Fitting a nanobody to a flavodoxin surface

How does a binder grip a surface where greasy side chains lie among charged ones? This site on a flavodoxin from Clostridiaceae mixes valine, leucine and tyrosine with glutamate and lysine, so a nanobody has to cover the nonpolar patches while leaving the polar groups with partners or with water. Every structure and outcome here is a computer prediction, and none was measured at the bench.

The target sequence is: MKKISIIYSSQSGNVEVLANEIYEGAKEAGADVTIKLVHEASKEDVLSADALAFGSPSKNNNNIDQEDLAPFLKQFELTLNENKPVVLFGSYGWDNGEFMEKFKDLMNDYSFKVIGDIAVNEAPSKEELKKSRELGKLLAK

The starting nanobody is: QVQLQESGGGLVQAGGSLRLSCAASGSTISGSVVTWYRQAPGKQREWVATMLSVGILQYASSVEGRFTLSRDNAKNTVYLQMNSLKPEDTAVYYCNLYKGYDFYWGQGTQVTVSS

In silico complex, binder last:
Amino acid sequence: MKKISIIYSSQSGNVEVLANEIYEGAKEAGADVTIKLVHEASKEDVLSADALAFGSPSKNNNNIDQEDLAPFLKQFELTLNENKPVVLFGSYGWDNGEFMEKFKDLMNDYSFKVIGDIAVNEAPSKEELKKSRELGKLLAK
Amino acid sequence: QVQLQESGGGLVQAGGSLRLSCAASGSTISGSVVTWYRQAPGKQREWVATMLSVGILQYASSVEGRFTLSRDNAKNTVYLQMNSLKPEDTAVYYCNLYKGYDFYWGQGTQVTVSS
């Protein structure tokens, strides 16, 4: 059974529903899925997983959450990640989703393989929610 | 048809407590995402707290430590226990349910905290 960890930061209610859909998609596809706030996640949640989803809202200067998520991810800068598959998700207000390109670059720099992503403006549309579910299924394949 | 009914609002002195209820019909609270928002007069709607379908609880920093979410699946109801209330908590509180790619809203319940 494929082990998937979903780890996210959120402060507005929007990233949560994306995380929930990715969880449901991966679970529907038969994976062993955990979902945690980044504040509650551990290094082992990443290292023991076969595939990952990381989520963040856009923050100051069009970045991911710098208070909790970025420091958490920095723990894996020098680990052997061997292009472990990851999906990235998040929400933004006014920056047109530019934070997601930085997020992808960060994960690639840490030798994770970004296999999909979604960035939504404020509340996700029905189509964006369905795409999030499909990203969960993709992780589980 | 999914319907949400908020209740439990009212007038309370600062430092007091209220428990809001969001009762659902036409869909189960289990397996859904339930979110509380609030809106004070002349202000934008503000996120308060969210319960994920798996039971993870998140709170806005302005209410963390004072507000607590809980769920009673048998009554198909989510509760927001609000303690140590402050005048700035005065607002109409709205319950939102997300399930099956759709969002549903209650009509809101007024909370007024007097100094």
């Amino acid at each position: 059974m494929k082990k998937i960890s979903i780890i996210y930061s959120s402060q507005s209610g929007n990233v949560e529903v994306l995380a929930n859909e990715i969880y449901e998609g991966a679970k529907e596809a038969g994976a062993d899925v955990t979902i945690k706030l980044v504040h509650e996640a551990s290094k082992e949640d990443v290292l023991s997983a076969d595939a990952l989803a990381f989520g963040s809202p856009s923050k100051n200067n069009n970045n991911i959450d710098q208070e909790d998520l970025a420091p958490f991810l920095k723990q894996f800068e020098l680990t052997l990640n061997e292009n472990k598959p990851v999906v990235l998700f998040g929400s933004y207000g006014w920056d047109n989703g530019e934070f997601m390109e930085k997020f992808k670059d960060l994960m690639n720099d840490y030798s994770f393989k970004v296999i999909g992503d979604i960035a939504v403006n404020e509340a996700p549309s029905k189509e964006e929610l369905k795409k999030s579910r499909e990203l969960g299924k993709l992780l589980a394949k | 048809q999914v319907q949400l009914q908020e209740s439990g609002g009212g007038l309370v002195q600062a430092g007091g407590s209220l428990r809001l209820s969001c009762a659902a019909s036409g869909s189960t609270i289990s397996g859904s995402v339930v979110t509380w928002y609030r809106q004070a007069p002349g202000k934008q709607r503000e996120w308060v707290a969210t319960m994920l379908s798996v039971g993870i609880l998140q709170y806005a920093s302005s209410v963390e430590g004072r507000f607590t979410l809980s769920r009673d699946n048998a009554k198909n109801t989510v509760y927001l226990q609000m303690n140590s209330l402050k005048p700035e908590d005065t607002a109409v509180y709205y319950c939102n349910l997300y399930k099956g790619y759709d969002f549903y809203w209650g009509q809101g319940t007024q909370v007024t905290v007097s100094s």

Residues are numbered sequentially along each chain, without an antibody numbering scheme. All changes are in the nanobody, whose binding loops are CDR1, CDR2 and CDR3. Each design is built from, and compared with, the best so far, called the working design.

What follows from Val33→Arg/Asp102→Glu, when Val33 in CDR1 rests against target Val17 and Asn20, and Asp102 in CDR3 forms a salt bridge with target Lys126? The modelled interaction gets weaker. Glu102 keeps the bridge, and Arg33 makes its own with target Glu21, but it leaves Val17 and approaches the positive target Arg133. Binder Ser53 also loses its hydrogen bonds to Asn20. Repulsion and lost contacts may outweigh the gains here and elsewhere.

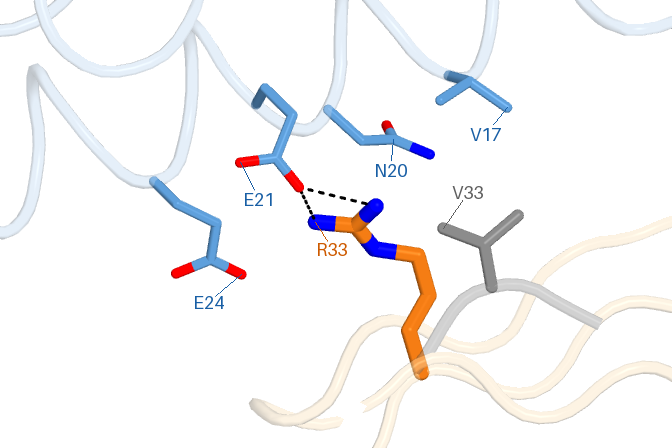
Val33→Arg is shown with the old side chain gray, the new one orange, and target Val17, Asn20, Glu21 and Glu24 blue. Only one of the repeated predictions is pictured each time, with dashes for its possible hydrogen bonds; some don't hold up in repeat predictions, and the text doesn't count them.

Ser53 in CDR2 hydrogen-bonds to target Asn20 and Glu24, so what does Ser53→Thr do? The predicted strength stays about the same, and serine remains. Threonine preserves the hydroxyl and the hydrogen bonds, and its added contact with Asn20 brings no evident benefit.

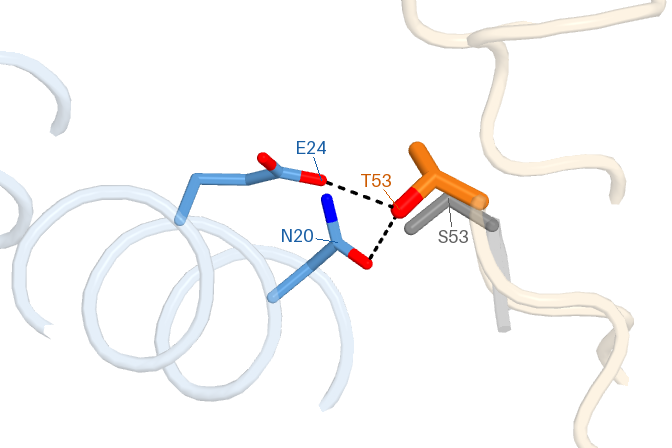
Ser53→Thr is shown beside target Asn20 and Glu24.

How about Ser53→Leu/Leu57→Ile, which replaces the same serine along with a CDR2 leucine that just grazes target Leu37? This pair weakens the modelled interaction. Leu53 lies against target Glu24 without serine's hydrogen bonds, and Ile57 makes no lasting contact. Losing those bonds is the likely cost, even though binder Tyr37 gains one to the backbone of target Ser12.

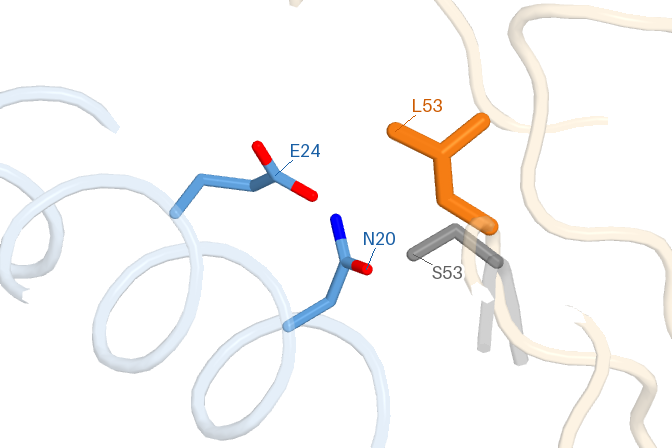
Ser53→Leu appears with target Asn20 and Glu24.

Also in CDR2, Thr50 touches target Glu16 and Val54 touches target Tyr23. What comes of Thr50→Tyr/Val54→Tyr? The modelled interaction becomes much weaker. Each tyrosine keeps its predecessor's partner, so the contacts do not explain the drop. The rings may be too bulky, but neither can be blamed separately.

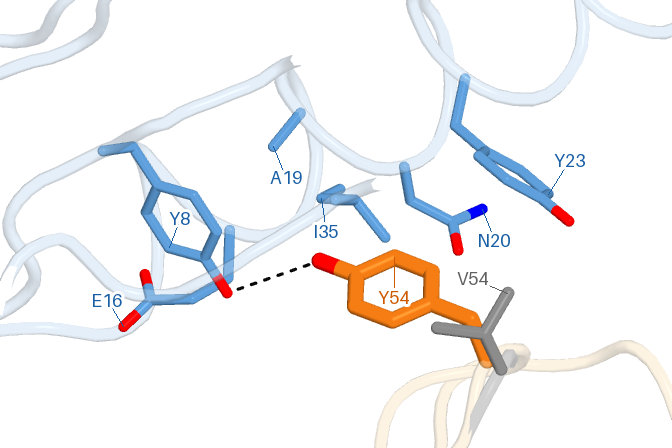
Val54→Tyr is drawn with target residues including Glu16, Asn20 and Tyr23.

Tyr98 in CDR3 lies against target Val17, Glu21 and Leu129, and hydrogen-bonds to Glu21. How does Tyr98→Glu fare? The result is a far weaker modelled interaction, and the nanobody can no longer be placed reliably. Plausibly, the change both strips cover from nonpolar side chains and brings a negative charge toward Glu21.

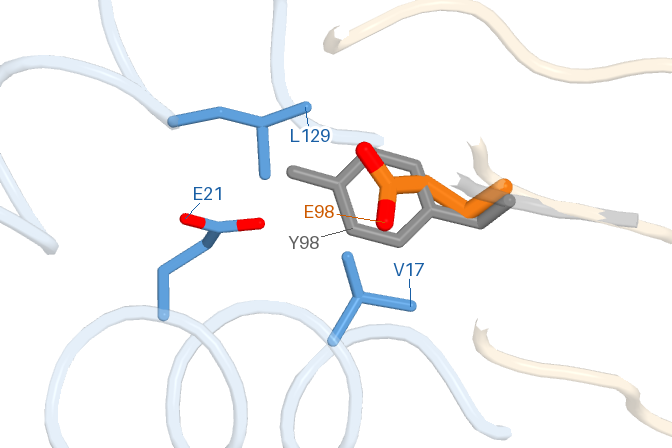
Tyr98→Glu is shown with target Val17, Glu21 and Leu129.

What if Ser53→Asn/Val54→Tyr/Tyr98→Phe alters the partners of target Asn20, Tyr23 and Glu21 together? The predicted interaction weakens sharply. Asn53 keeps the backbone hydrogen bond with Asn20 but loses the other bond to it, while Asn53 and Tyr54 both bond to target Glu24. Phe98 retains the ring contacts but has no hydroxyl for Glu21. Lost hydrogen bonds or bulk at position 54 could each contribute.

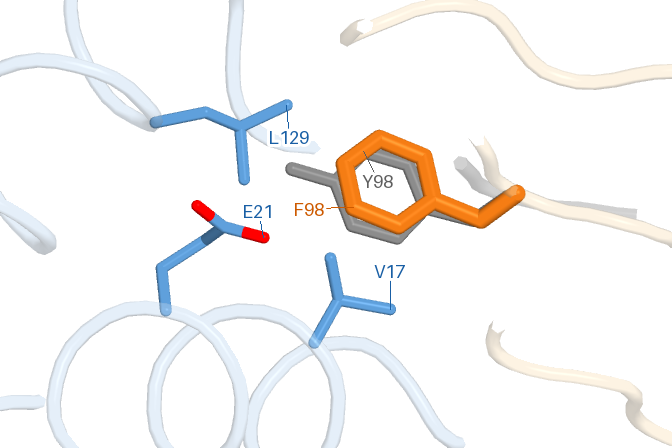
Tyr98→Phe appears beside target Val17, Glu21 and Leu129.

Where does Val54→Ile/Asp102→Glu lead, given that the old residues meet target Tyr23 and Lys126, respectively? The modelled interaction is essentially unchanged, and neither change is kept. Ile54 still touches Tyr23 and Glu102 still pairs with Lys126. Both positions seem to accept an extra carbon when their chemistry is preserved.

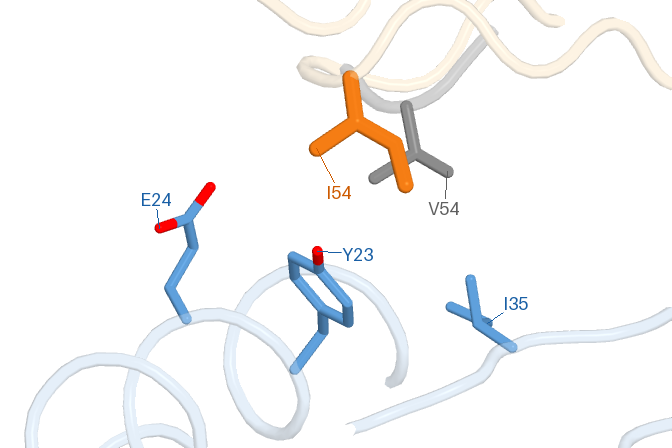
Val54→Ile is drawn with target Tyr23, Glu24 and Ile35.

What does Tyr98→Asn do where the ring covers target Val17 and Leu129 and bonds to Glu21? It makes the modelled interaction much weaker. The short amide only brushes Val17 and Leu129, and the hydrogen bond is gone. Since asparagine is neutral, charge is probably not the whole explanation for the earlier glutamate result: reach and nonpolar surface appear to matter too.

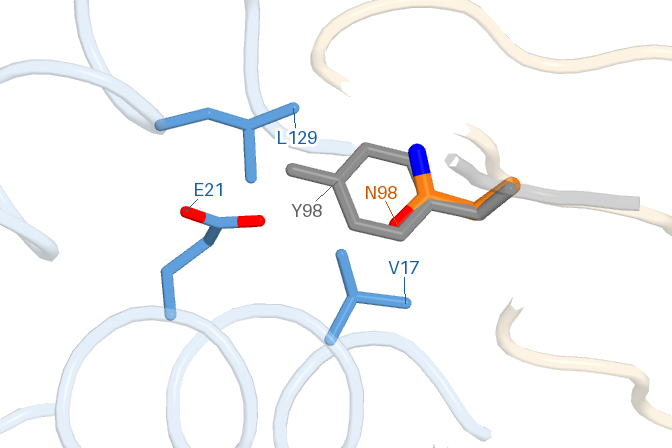
Tyr98→Asn is shown near target Val17, Glu21 and Leu129.

Gln58 in CDR2 hydrogen-bonds to target Tyr8 and touches Glu16 and Leu37, while binder Ser53 bonds to target Asn20 and Glu24. What is the effect of Ser53→Leu/Gln58→Leu? The computed interaction comes out weaker. Leu53 touches Glu24 and Leu58 touches Glu16 and Leu37, but the hydrogen bonds vanish, and binder Thr50 loses contact with Glu16. Leucine at 53 is again a suspect, though it has not been tried alone.

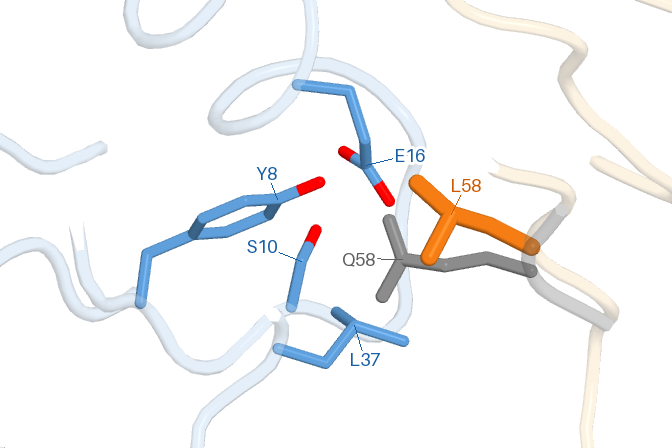
Gln58→Leu appears with target Tyr8, Ser10, Glu16 and Leu37.

Phe103 in CDR3 joins binder Tyr98 in covering target Val17 and Leu129. How does Tyr98→Arg/Phe103→Ile turn out? The modelled interaction is far weaker, with no dependable arrangement of the complex. Arginine could in principle pair with target Glu21, but removing both rings probably dismantles a nonpolar cluster that a charge pair cannot replace.

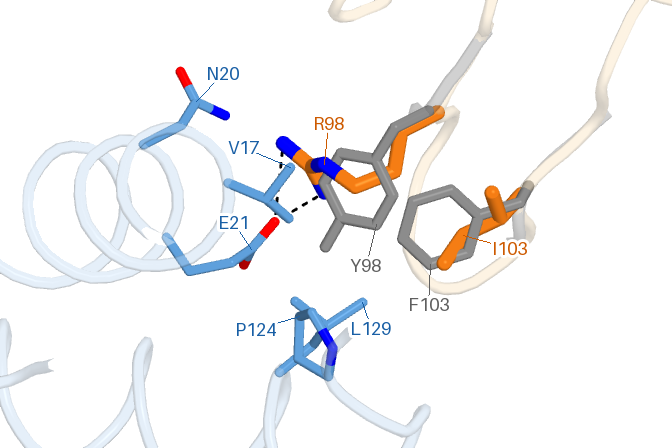
Tyr98→Arg/Phe103→Ile is drawn with target Val17, Asn20, Glu21, Pro124 and Leu129.

What happens with Gln58→Ser, which shortens the side chain that meets target Tyr8, Glu16 and Leu37? The modelled interaction gets stronger, and this becomes the working design. Ser58 gives up Tyr8, stays against Leu37 and hydrogen-bonds to Glu16. A small hydroxyl donating to a carboxylate seems to suit this spot, and it is something leucine could not offer.

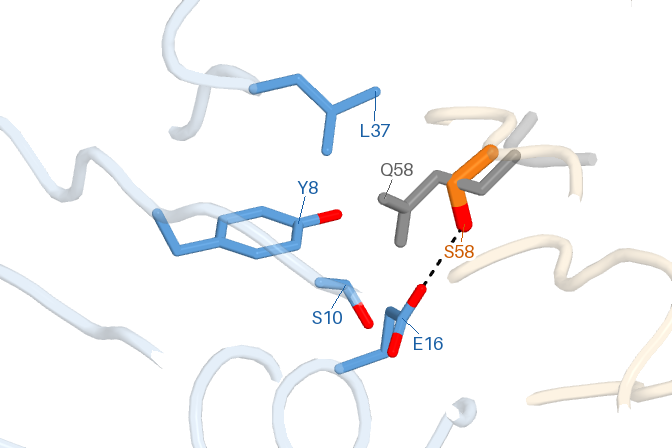
Gln58→Ser is shown with target Tyr8, Ser10, Glu16 and Leu37.

With Ser58 in place, what about Ser53→Thr/Lys99→Tyr, which changes the partner of target Asn20 and Glu24 and a CDR3 lysine with no regular target contact? The predicted interaction strengthens, and both changes are carried forward. Thr53 keeps the hydrogen bonds and, along with binder Leu52, gains contact with Asn20, while binder Tyr101 loses touch with target Glu21. Threonine alone made little difference earlier, which hints at a role for Tyr99 or the combination. Yet Tyr99 has no consistent target partner, so the contacts leave the gain unexplained.

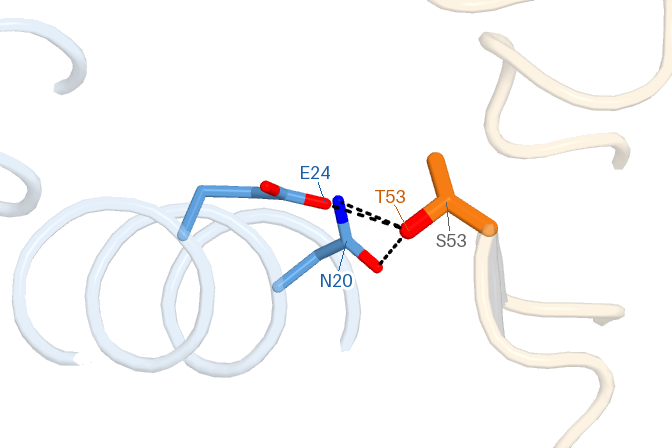
Ser53→Thr appears next to target Asn20 and Glu24.

In CDR2, Thr50, Leu52 and Ser58 all meet target Glu16, with Leu52 also touching target Tyr8, Asn20 and Ile35. What does Thr50→Tyr/Leu52→Lys/Ser58→Trp bring? A much weaker modelled interaction follows, with no trustworthy placement from which to read contacts. Large rings may crowd the surface, and lysine may be costly to bury, but these effects cannot be separated.

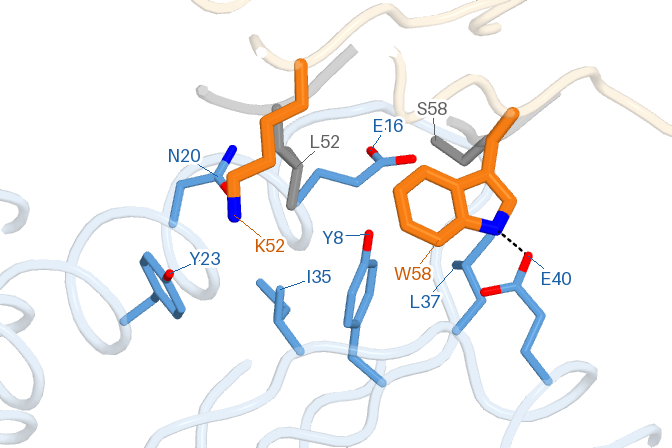
Leu52→Lys/Ser58→Trp is drawn with target residues including Tyr8, Glu16, Asn20, Ile35 and Leu37.

Gly31 and Val34 in CDR1 have no stable hold on the target, whereas binder Asp102 pairs with target Lys126. How does Gly31→Ser/Val34→Ala/Asp102→Glu compare? The modelled interaction holds about level, so the working design stands. Ser31 and Ala34 remain unengaged, and glutamate again preserves the salt bridge, suggesting that either acid serves.

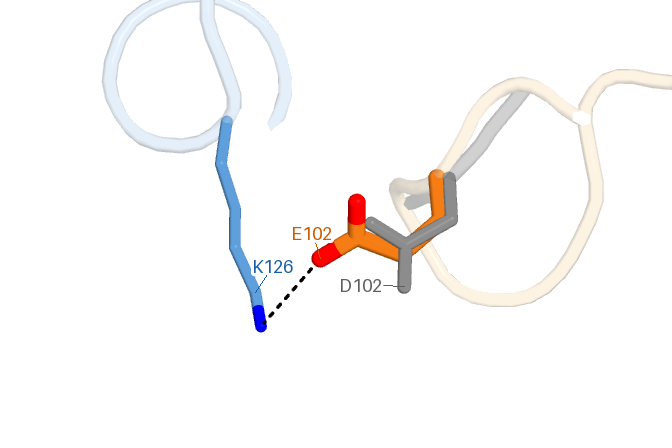
Asp102→Glu is shown with target Lys126.

Ile29 in CDR1 has no regular target partner. In CDR2 of the working design, Ile56 only skims target Tyr8 and Ile35, and Leu57 grazes target Leu37. What results from Ile29→Val/Ile56→Val/Leu57→Lys? The modelled interaction grows stronger, and all three changes are kept. Val56 settles against Ile35 and Leu37, and binder Tyr101 regains target Glu21, while Val29 stays unengaged and Lys57 merely brushes Leu37. A better fit of the smaller valine at 56 is plausible, but the credit belongs to the set.

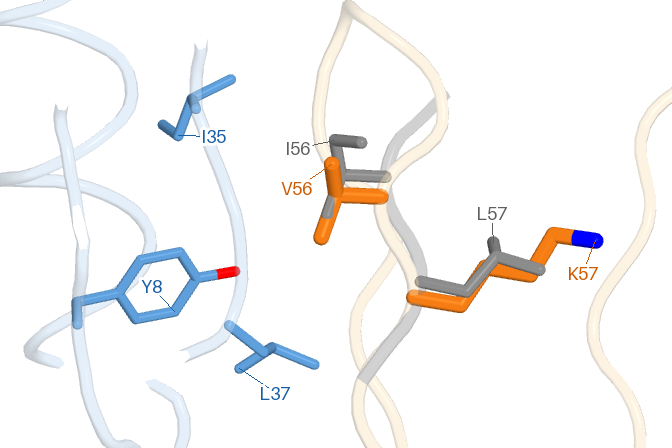
Ile56→Val/Leu57→Lys appears with target Tyr8, Ile35 and Leu37.

That design is the best overall. It carries Ile29→Val/Ser53→Thr/Ile56→Val/Leu57→Lys/Gln58→Ser/Lys99→Tyr, its interface is predicted with confidence, and its modelled interaction is much stronger than that of the starting nanobody.

Its sequence is: QVQLQESGGGLVQAGGSLRLSCAASGSTVSGSVVTWYRQAPGKQREWVATMLTVGVKSYASSVEGRFTLSRDNAKNTVYLQMNSLKPEDTAVYYCNLYYGYDFYWGQGTQVTVSS

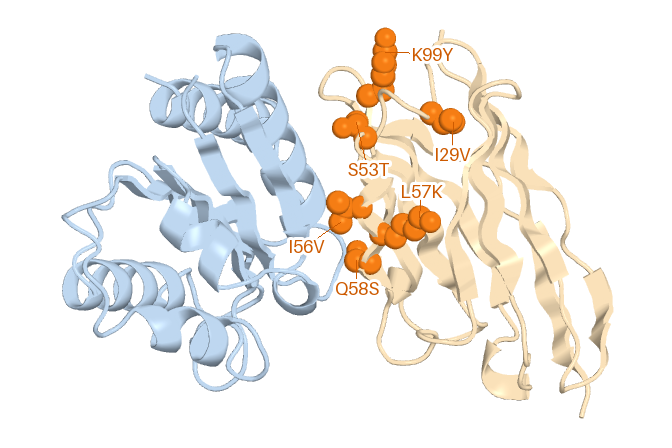
The whole final complex shows the target in pale blue, the binder in pale orange, and side chains that differ from the start as orange spheres.

What, then, does this target want from a binder? In CDR3, the predictions favor the rings of Tyr98 and Phe103 over target Val17 and Leu129, with the tyrosine bonding to target Glu21. Position 98 has the clearest evidence, since either glutamate or asparagine alone greatly weakens the modelled interaction. Either acid at binder position 102 pairs with target Lys126. Binder Tyr101 covers the neighboring helix surface and framework Trp47 covers the target loop from Gln11 to Gly13, though neither is varied here.

In CDR2, the predictions favor small hydroxyl side chains: serine or threonine at 53 for target Asn20 and Glu24, and serine at 58 for target Glu16. Around them, the best design uses compact Thr50 and modest nonpolar residues at 52, 54 and 56, joined by Val33 from CDR1. The predictions argue against removing the ring at 98 and, less firmly because these changes come in groups, against arginine at 33, leucine at 53, lysine at 52, and large aromatic side chains at 50, 54 or 58.